The target is an ArnR1-like winged helix-turn-helix domain-containing protein from the Asgard group, a fold usually associated with DNA binding. The binder is a 90-residue minibinder. All numbering runs sequentially along each chain.

Target sequence: MRQRRTPQMCIEEFFTLLKEKGPQSIQNICKELGFGWEQLDSYIQLIKYIQDNPLLVDKKIGDRTRIIYLEKKD

Starting binder sequence: QKKLSEEEVEKAAEKSIEKFKKLAKDALSEEEMEKIIEMLKEVFREALKNPEKAKKLLKKAIKAAESVSKGNEKIVIFVYIAVIILLNLQ

Here is the predicted structure of the unmutated complex.
């Protein structure tokens, strides 16, 4: 089942989680969606590369905690 | 009423296409890249006007990207994310 998720399904689950639950730590996203850390980080970096206006925010809190959330548009 | 103009959508689409070219330069041929770009342009043009048609066109673009990417999921994910970001600008 894990290896049968398409990249699109993974991204849909990621956005859905953030829309439903709001800000999430990297650790919790990995736990909730069954993502590896490197897999999730690659998604986050790609989204940040594509976006012109902040849609996805990757906020570092302290040394080890990253909080990910969807920015609300003005 | 606030909404994005067609010009604003077109500019965002052009930026996404430029970023795609940089990402795909080492992975796709010029012909493969142009094919995906043309499909993305169609998706972007329909995104404001007919989101349901744009979703169908996106599925076709993703299949084409899967076909040419040979397992490079970044190419496929780029196609999907670029459109999702654009749709959320509405």
């Amino acid at each position: 089942m894990r290896q049968r998720r398409t990249p699109q399904m993974c991204i849909e689950e990621f956005f859905t989680l953030l829309k439903e639950k709001g800000p999430q730590s990297i650790q919790n996203i990995c736990k909730e969606l069954g993502f590896g850390w490197e897999q999730l980080d690659s998604y986050i970096q790609l989204i940040k590369y594509i976006q012109d206006n902040p849609l996805l925010v990757d906020k570092k809190i302290g040394d080890r905690t990253r909080i990910i959330y969807l920015e609300k548009k003005d | 009423q606030k909404k994005l103009s067609e010009e604003e959508v077109e500019k965002a689409a052009e930026k996404s296409i430029e970023k795609f070219k940089k990402l795909a330069k080492d992975a796709l041929s010029e012909e493969e890249m142009e094919k995906i770009i043309e499909m993305l342009k169609e998706v972007f043009r329909e995104a404001l006007k007919n989101p349901e048609k744009a979703k169908k066109l996106l599925k076709k673009a993703i299949k084409a990207a899967e076909s040419v990417s040979k397992g490079n999921e970044k190419i496929v994910i780029f196609v999907y994310i670029a459109v999702i970001i654009l749709l959320n600008l509405q």

The starting design is a helical chain whose last helix, helix 4, is rich in Ile, Val, Leu and aromatic residues. The model cannot place it on the target with any confidence, so no starting contact can be relied on. Structures and binding outcomes in this text are all computed by models; none is an experimental measurement. Each variant below is built on the running best, which at first is the starting design itself.

Variant 1: E73D/I77A

Both mutations fall in helix 4 of the binder: E73D shortens an acidic side chain, and I77A trims a large apolar one. The pair is flagged for a possible gain in predicted affinity, and it becomes the running best. Neither Glu73 nor Ile77 has a dependable contact beforehand. In the new model, Asp73 lies against target Pro7, while Ala77 only grazes Pro7 and Leu46. A smaller residue at 77 may let the helix sit closer, but the two mutations are not separated here.

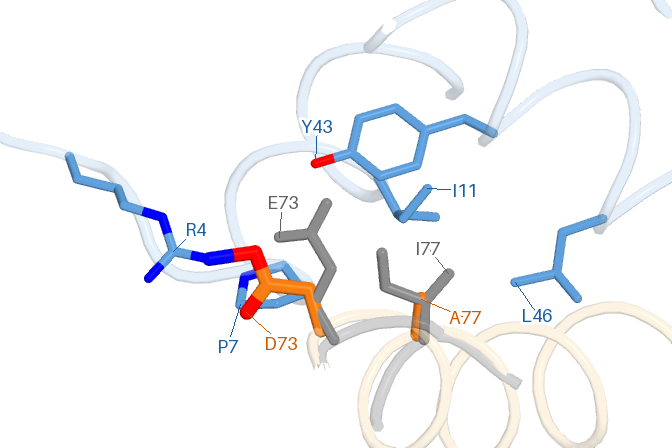
E73D and I77A in helix 4, with the old side chains in gray, the new ones in orange and target residues Arg4, Pro7, Ile11, Tyr43 and Leu46 in blue. Throughout, dashed lines are the polar contacts of just the one model drawn; the text goes by what most predictions agree on, which may be fewer bonds.

Variant 2: D73T

This mutation replaces the acidic Asp73 of helix 4 with Thr, which is polar but uncharged. Against the running best, the variant is predicted to be worse, and Asp73 stays. The contacts do not account for this: Thr73 still rests on target Pro7, and binder Phe78 even gains contact with Leu46. One possible reason is the lost negative charge, since the basic target residue Arg4 is close by.

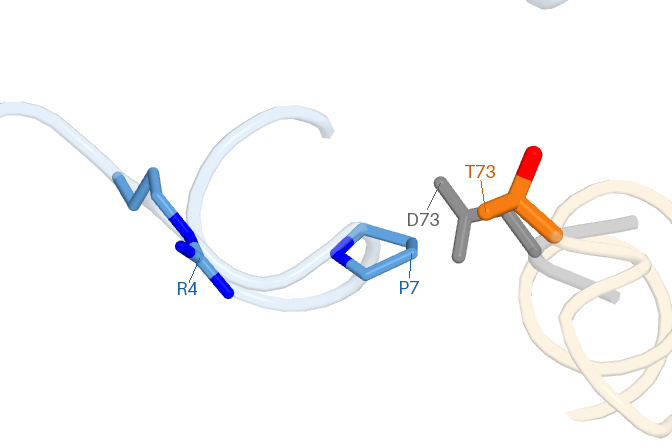
D73T beside target residues Arg4 and Pro7.

Variant 3: L23F/K74V/A77I

L23F puts an aromatic ring in helix 1, K74V replaces a charged side chain in helix 4 with an apolar one, and A77I restores the starting residue at 77. As long as all three are included, the binder is expected to underperform the running best, which is left unchanged. Phe23 and Ile77 both make fuller contact with target Leu46 than their predecessors, and Ile77 also presses on Pro7. In exchange, Val74 loses the slight touch Lys74 had on Leu46, and neighbouring Val76 comes away from Pro7. Added bulk at 77 may displace Val76, though this variant alone cannot say which mutation is responsible.

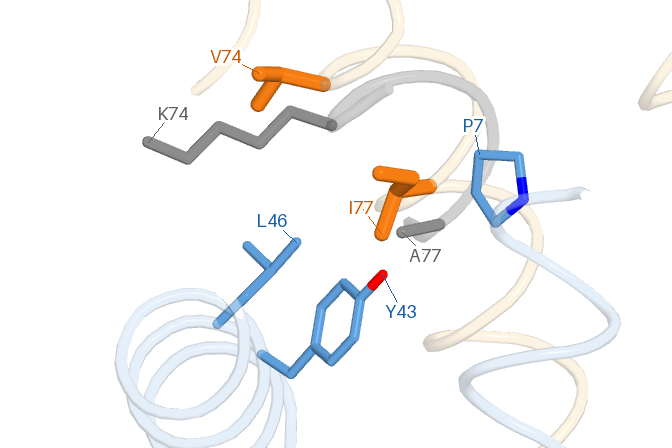
A77I and K74V in helix 4, near target residues Pro7, Tyr43 and Leu46.

Variant 4: K74R

Here Lys74 of helix 4 becomes Arg, another long, positively charged side chain. The mutation seems not to matter for predicted binding, and the running best keeps Lys74. Both residues make the same marginal contact with target Leu46. The like-for-like result fits a conserved charge at the edge of the interface.

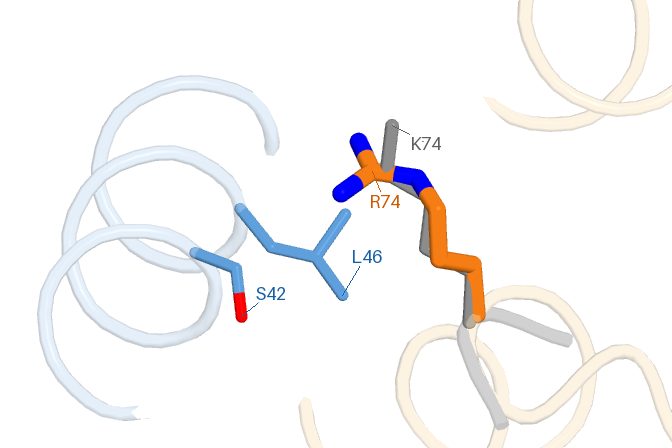
K74R near target residues Ser42 and Leu46.

Variant 5: L23F

This variant carries the helix 1 mutation L23F by itself. It is predicted to gain affinity for the target, and Phe23 enters the running best. Leu23 only brushes target Leu46, whereas Phe23 settles firmly against it, and binder Phe78 now reaches Leu46 as well. The larger apolar surface of Phe probably suits this greasy spot. The result also implies that the shortfall of L23F/K74V/A77I comes from K74V, A77I or the two together, not from L23F alone.

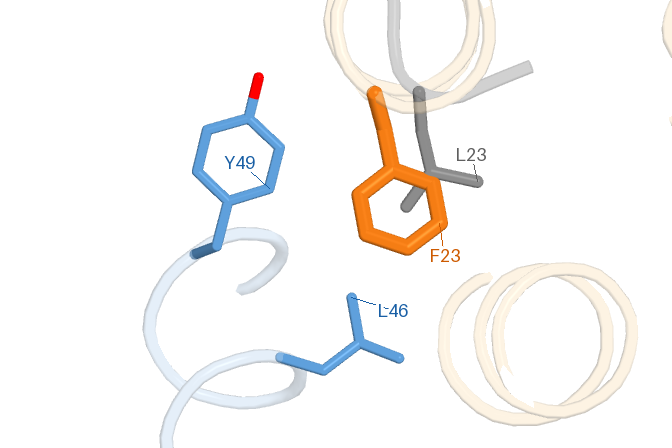
L23F in helix 1, facing target residues Leu46 and Tyr49.

Variant 6: K3F

K3F exchanges a charged Lys for an aromatic Phe in the loop at the start of the binder. The expected effect on affinity is none, and Lys3 is retained. Neither residue makes a lasting contact with the target. A side chain this far from the interface has little opportunity to help or harm it directly.

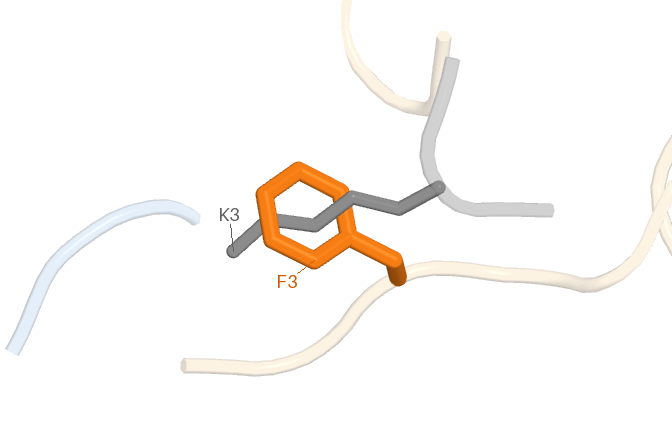
K3F, with the old binder laid onto the new pose and no target residue close enough to be drawn.

Variant 7: F78A

F78A cuts the aromatic ring of Phe78, in helix 4, down to a methyl group. The variant is flagged for a large possible loss of predicted affinity, and Phe78 stays. In the running best, Phe78 lies across target residues Leu46, Tyr49 and Ile50; Ala78 keeps only Leu46. The hydrogen bond from the side chain of binder Lys19 to the backbone of Ile50 disappears too. New contacts form elsewhere, from Ile62 to Gln8, Ile85 to Leu55 and Asn88 to Lys19 of the target, but they do not appear to make up for the lost apolar surface.

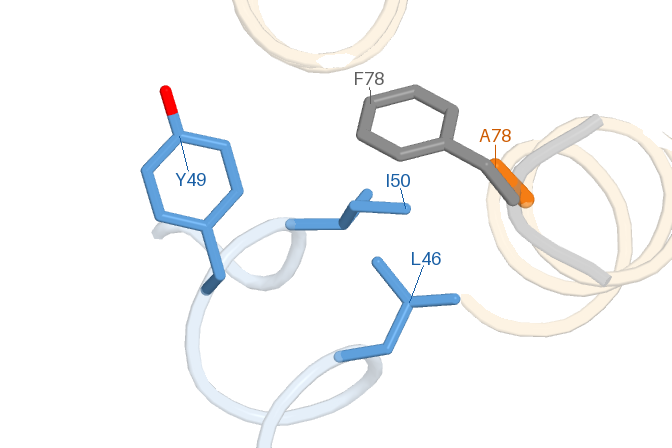
F78A at target residues Leu46, Tyr49 and Ile50.

Variant 8: N88L

Near the end of helix 4, the polar Asn88 becomes the apolar Leu. Against the running best, the variant is predicted to be equivalent, so Asn88 remains. The backbone of residue 88 gives up its hydrogen bond to target Lys73, while the Leu88 side chain gains contact with Phe15 and Leu55. Binder Ile85 also reaches Leu55. The new apolar contact and the lost hydrogen bond may roughly cancel.

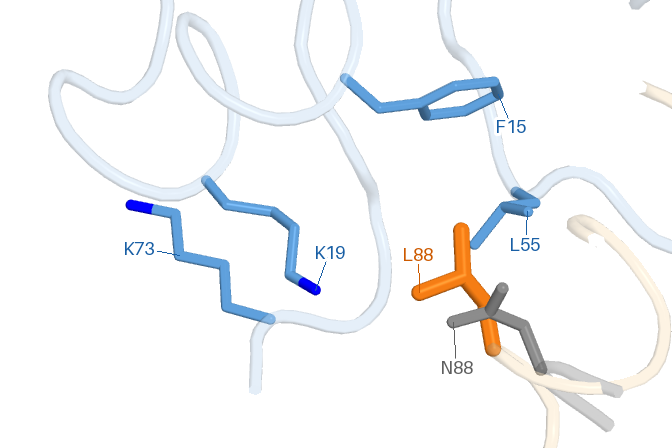
N88L among target residues Phe15, Lys19, Leu55 and Lys73.

Variant 9: E66D/F78M

E66D shortens an acidic residue in helix 3, and F78M swaps the ring at 78 for a flexible, unbranched apolar chain. As long as both are included, the binder is expected to underperform the running best, which does not change. Asp66 loses a faint touch on target Thr6. Met78 holds on to Leu46 and Ile50 but releases Tyr49, and binder Ile81 loses Ile50. Phe23 picks up Tyr49, Ile62 picks up Gln8, and the Lys19 side chain moves its hydrogen bond from the backbone of Tyr49 to that of Gln51. The loss of an aromatic ring beside Tyr49 is a plausible cause, although E66D is not tested separately.

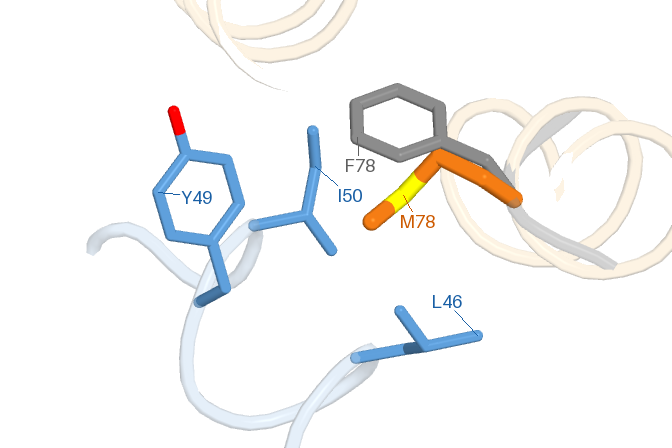
F78M at target residues Leu46, Tyr49 and Ile50.

Variant 10: A47I/V76I/I84K

A47I enlarges an apolar residue in helix 2, V76I does the same in helix 4, and I84K replaces an apolar residue of helix 4 with a positively charged one. Together they seem to help predicted binding, and all three join the running best. Residue 47 has no steady contact before or after. Ile76 rests on target Pro7 just as Val76 does. Lys84 trades a light touch on Phe15 for a salt bridge with Glu12, and Ile85 gains Leu55. The new pairing of opposite charges is the clearest change at the interface, but the three mutations are not isolated from one another.

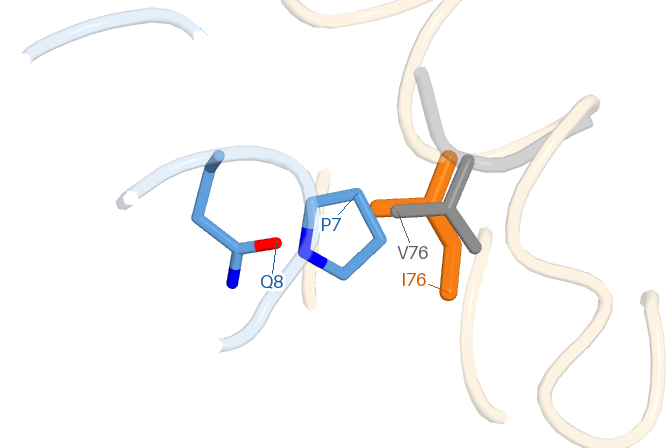
V76I in helix 4, near target residues Pro7 and Gln8.

Variant 11: Q1G/A82Y/N88Y

Q1G removes the side chain of the first residue, while A82Y and N88Y place large aromatic rings in helix 4. The variant is predicted to lose much of its affinity for the target, and none of the three is kept. Gly1 drops a weak contact with target Lys72 and Lys73. Tyr82 gains Ile50; Tyr88 gains Leu55 and a hydrogen bond from its backbone to Lys73. Meanwhile Asp73 loses a salt bridge with Arg4, and Tyr80 comes away from Glu12. Two bulky rings in one helix may disturb its fit, but the share of each mutation is unknown.

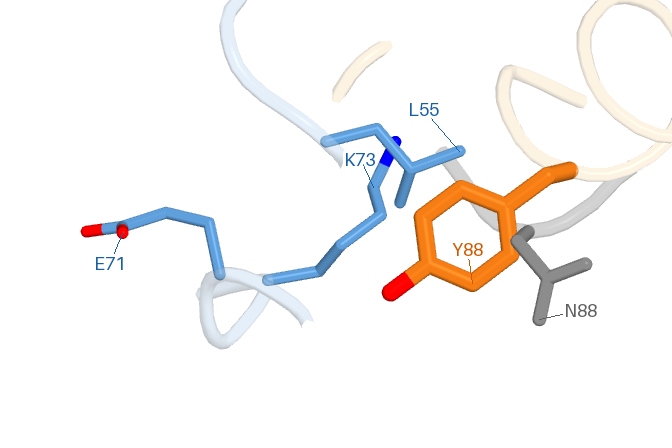
N88Y near target residues Leu55, Glu71 and Lys73.

Variant 12: K15H/I76L/I81F

K15H changes a basic residue in helix 1; I76L moves a branch point, and I81F introduces a ring, both in helix 4. The expected effect on affinity is strongly detrimental, and the running best stands. His15 remains close to target Asp52 but loses the salt bridge that Lys15 makes there. Leu76 leaves Pro7 for a slight touch on Gln8. Phe81 gains Phe15 and Tyr43 but gives up Ile50, from which Lys19 also withdraws. Changed side-chain shape in the apolar contact may be part of the reason; the damage cannot be assigned to one mutation.

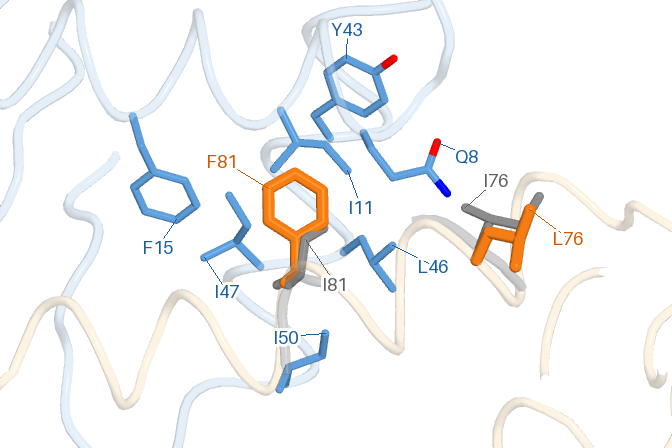
I81F and I76L among target residues Gln8, Ile11, Phe15, Tyr43, Leu46, Ile47 and Ile50.

Variant 13: K41R

K41R exchanges one positively charged residue for another in helix 2. It is flagged as a probable no-op for predicted affinity, and Lys41 stays. Neither side chain has a steady contact with the target. The salt bridge between binder Asp73 and target Arg4 is absent from this model, yet the prediction holds, which suggests that the design does not depend on that pairing.

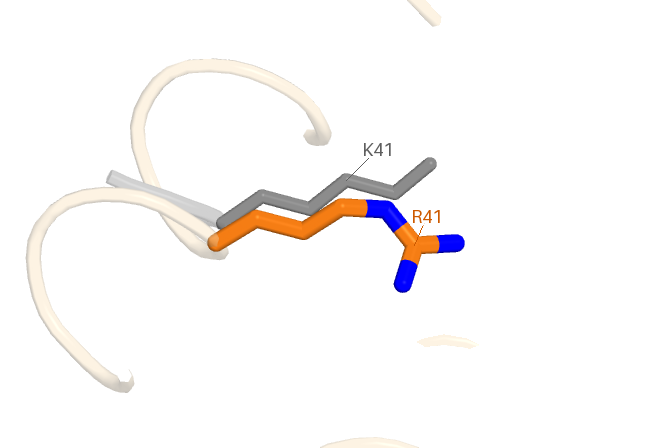
K41R in helix 2, with no target residue close enough to be drawn.

Variant 14: K15M/K74R

K15M replaces a charged residue of helix 1 with an apolar one, and K74R again keeps the charge at 74 in helix 4. Against the running best, the pair is predicted to be equivalent, and neither mutation is adopted. Met15 has only a glancing contact with target Asp52 in place of the salt bridge made by Lys15, while Arg74 touches Leu46 as lightly as Lys74 does. Asp73 again loses Arg4, and Tyr80 loses its packing against Glu12. The Lys15 salt bridge may therefore contribute little overall.

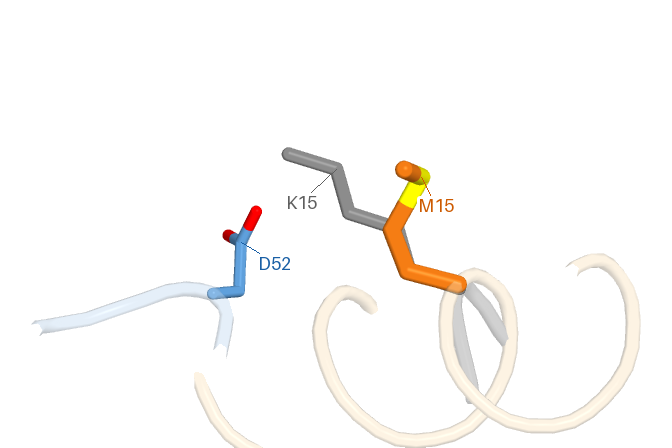
K15M beside target residue Asp52.

Variant 15: F78W

F78W replaces Phe78 of helix 4 with the larger aromatic Trp. As long as it is included, the binder is expected to underperform the running best, so Phe78 remains. Trp78 still lies against target Tyr49 and Ile50 but loses Leu46, and Lys19 loses its packing on Ile50. The bigger ring system may simply be too large to keep all of these contacts together.

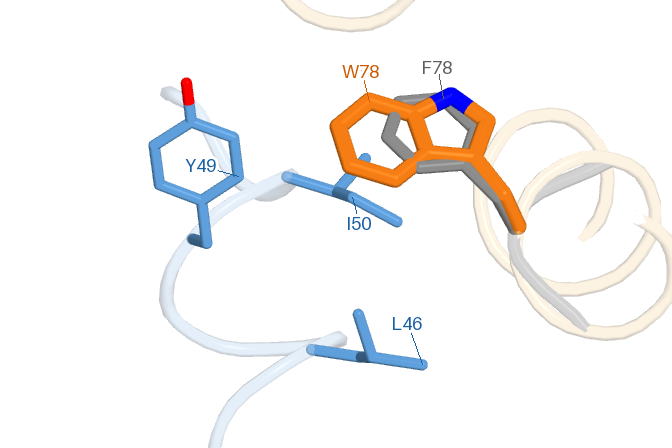
F78W at target residues Leu46, Tyr49 and Ile50.

Variant 16: N88M

N88M puts a long, flexible apolar side chain near the end of helix 4. The mutation seems to help predicted binding, and Met88 enters the running best. Asn88 just touches target Leu55, whereas Met88 spreads over Phe15, Lys19, Leu55 and Leu70. Binder Lys84 also comes to rest on Phe15. Met probably suits this mostly apolar patch through its length and lack of charge. N88L, tried before Lys84 was present, shows no such predicted gain.

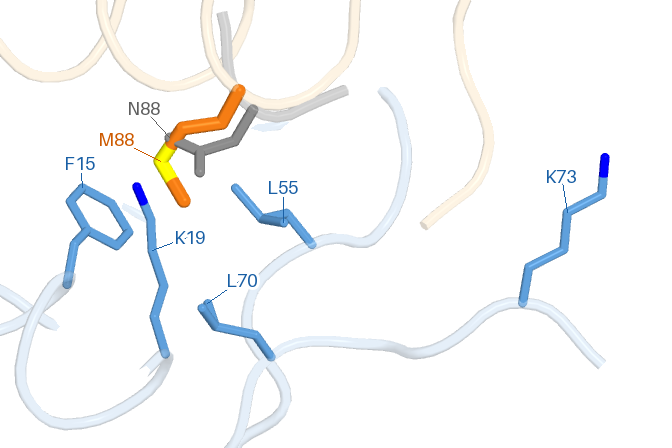
N88M among target residues Phe15, Lys19, Leu55, Leu70 and Lys73.

The final design

The overall best is the design carrying L23F, A47I, E73D, V76I, I77A, I84K and N88M. It is predicted to be far better than the starting design, and its modelled pose is now confident.

Final binder sequence: QKKLSEEEVEKAAEKSIEKFKKFAKDALSEEEMEKIIEMLKEVFREILKNPEKAKKLLKKAIKAAESVSKGNDKIIAFVYIAVKILLMLQ

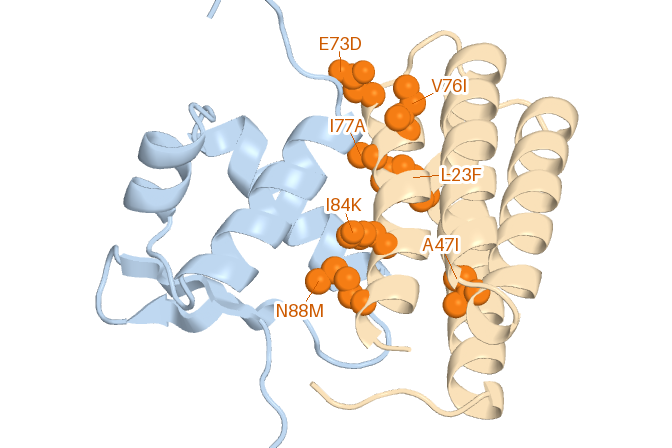
The whole final complex, with the target in pale blue, the binder in pale orange and the side chains that differ from the start as orange spheres.

What this target wants from a binder

The predictions favor a mainly apolar helix 4 laid across the target's helices, supported by helix 1. Position 78 gives the clearest lesson: Phe covers Leu46, Tyr49 and Ile50, while Ala is much worse and Trp is worse. Met is also worse, though tested alongside E66D. Phe at 23 adds apolar contact with Leu46 and is favored on its own.

At 88, Met is favored over Asn beside Phe15, Leu55 and Leu70. Leu merely matches Asn in an earlier background, and Tyr appears only in a poor combination. Ile81 and Ile85 supply further apolar contact. Replacing Ile81 with Phe, or Ile76 with Leu, is best treated with caution, since both were tried only together and with K15H.

Charge matters around the rim. Lys84 can pair with Glu12, although its benefit is not separated from A47I and V76I. Asp is preferred to Thr at 73, but its salt bridge with Arg4 seems dispensable. Lys19 bonds through its side chain to the backbones of Tyr49 and Ile50 and is worth keeping, though it is never mutated. Lys15 pairs with Asp52, yet Met is tolerated there alongside K74R. At 74, Arg serves as well as Lys; Val appears only in a losing combination. Ala at 77 looks safer than Ile, again on evidence from combined mutations.

The predictions advise against shrinking or overfilling position 78 and against adding several bulky rings to helix 4 at once. They also suggest expecting little from positions without target contact, such as 3 and 41.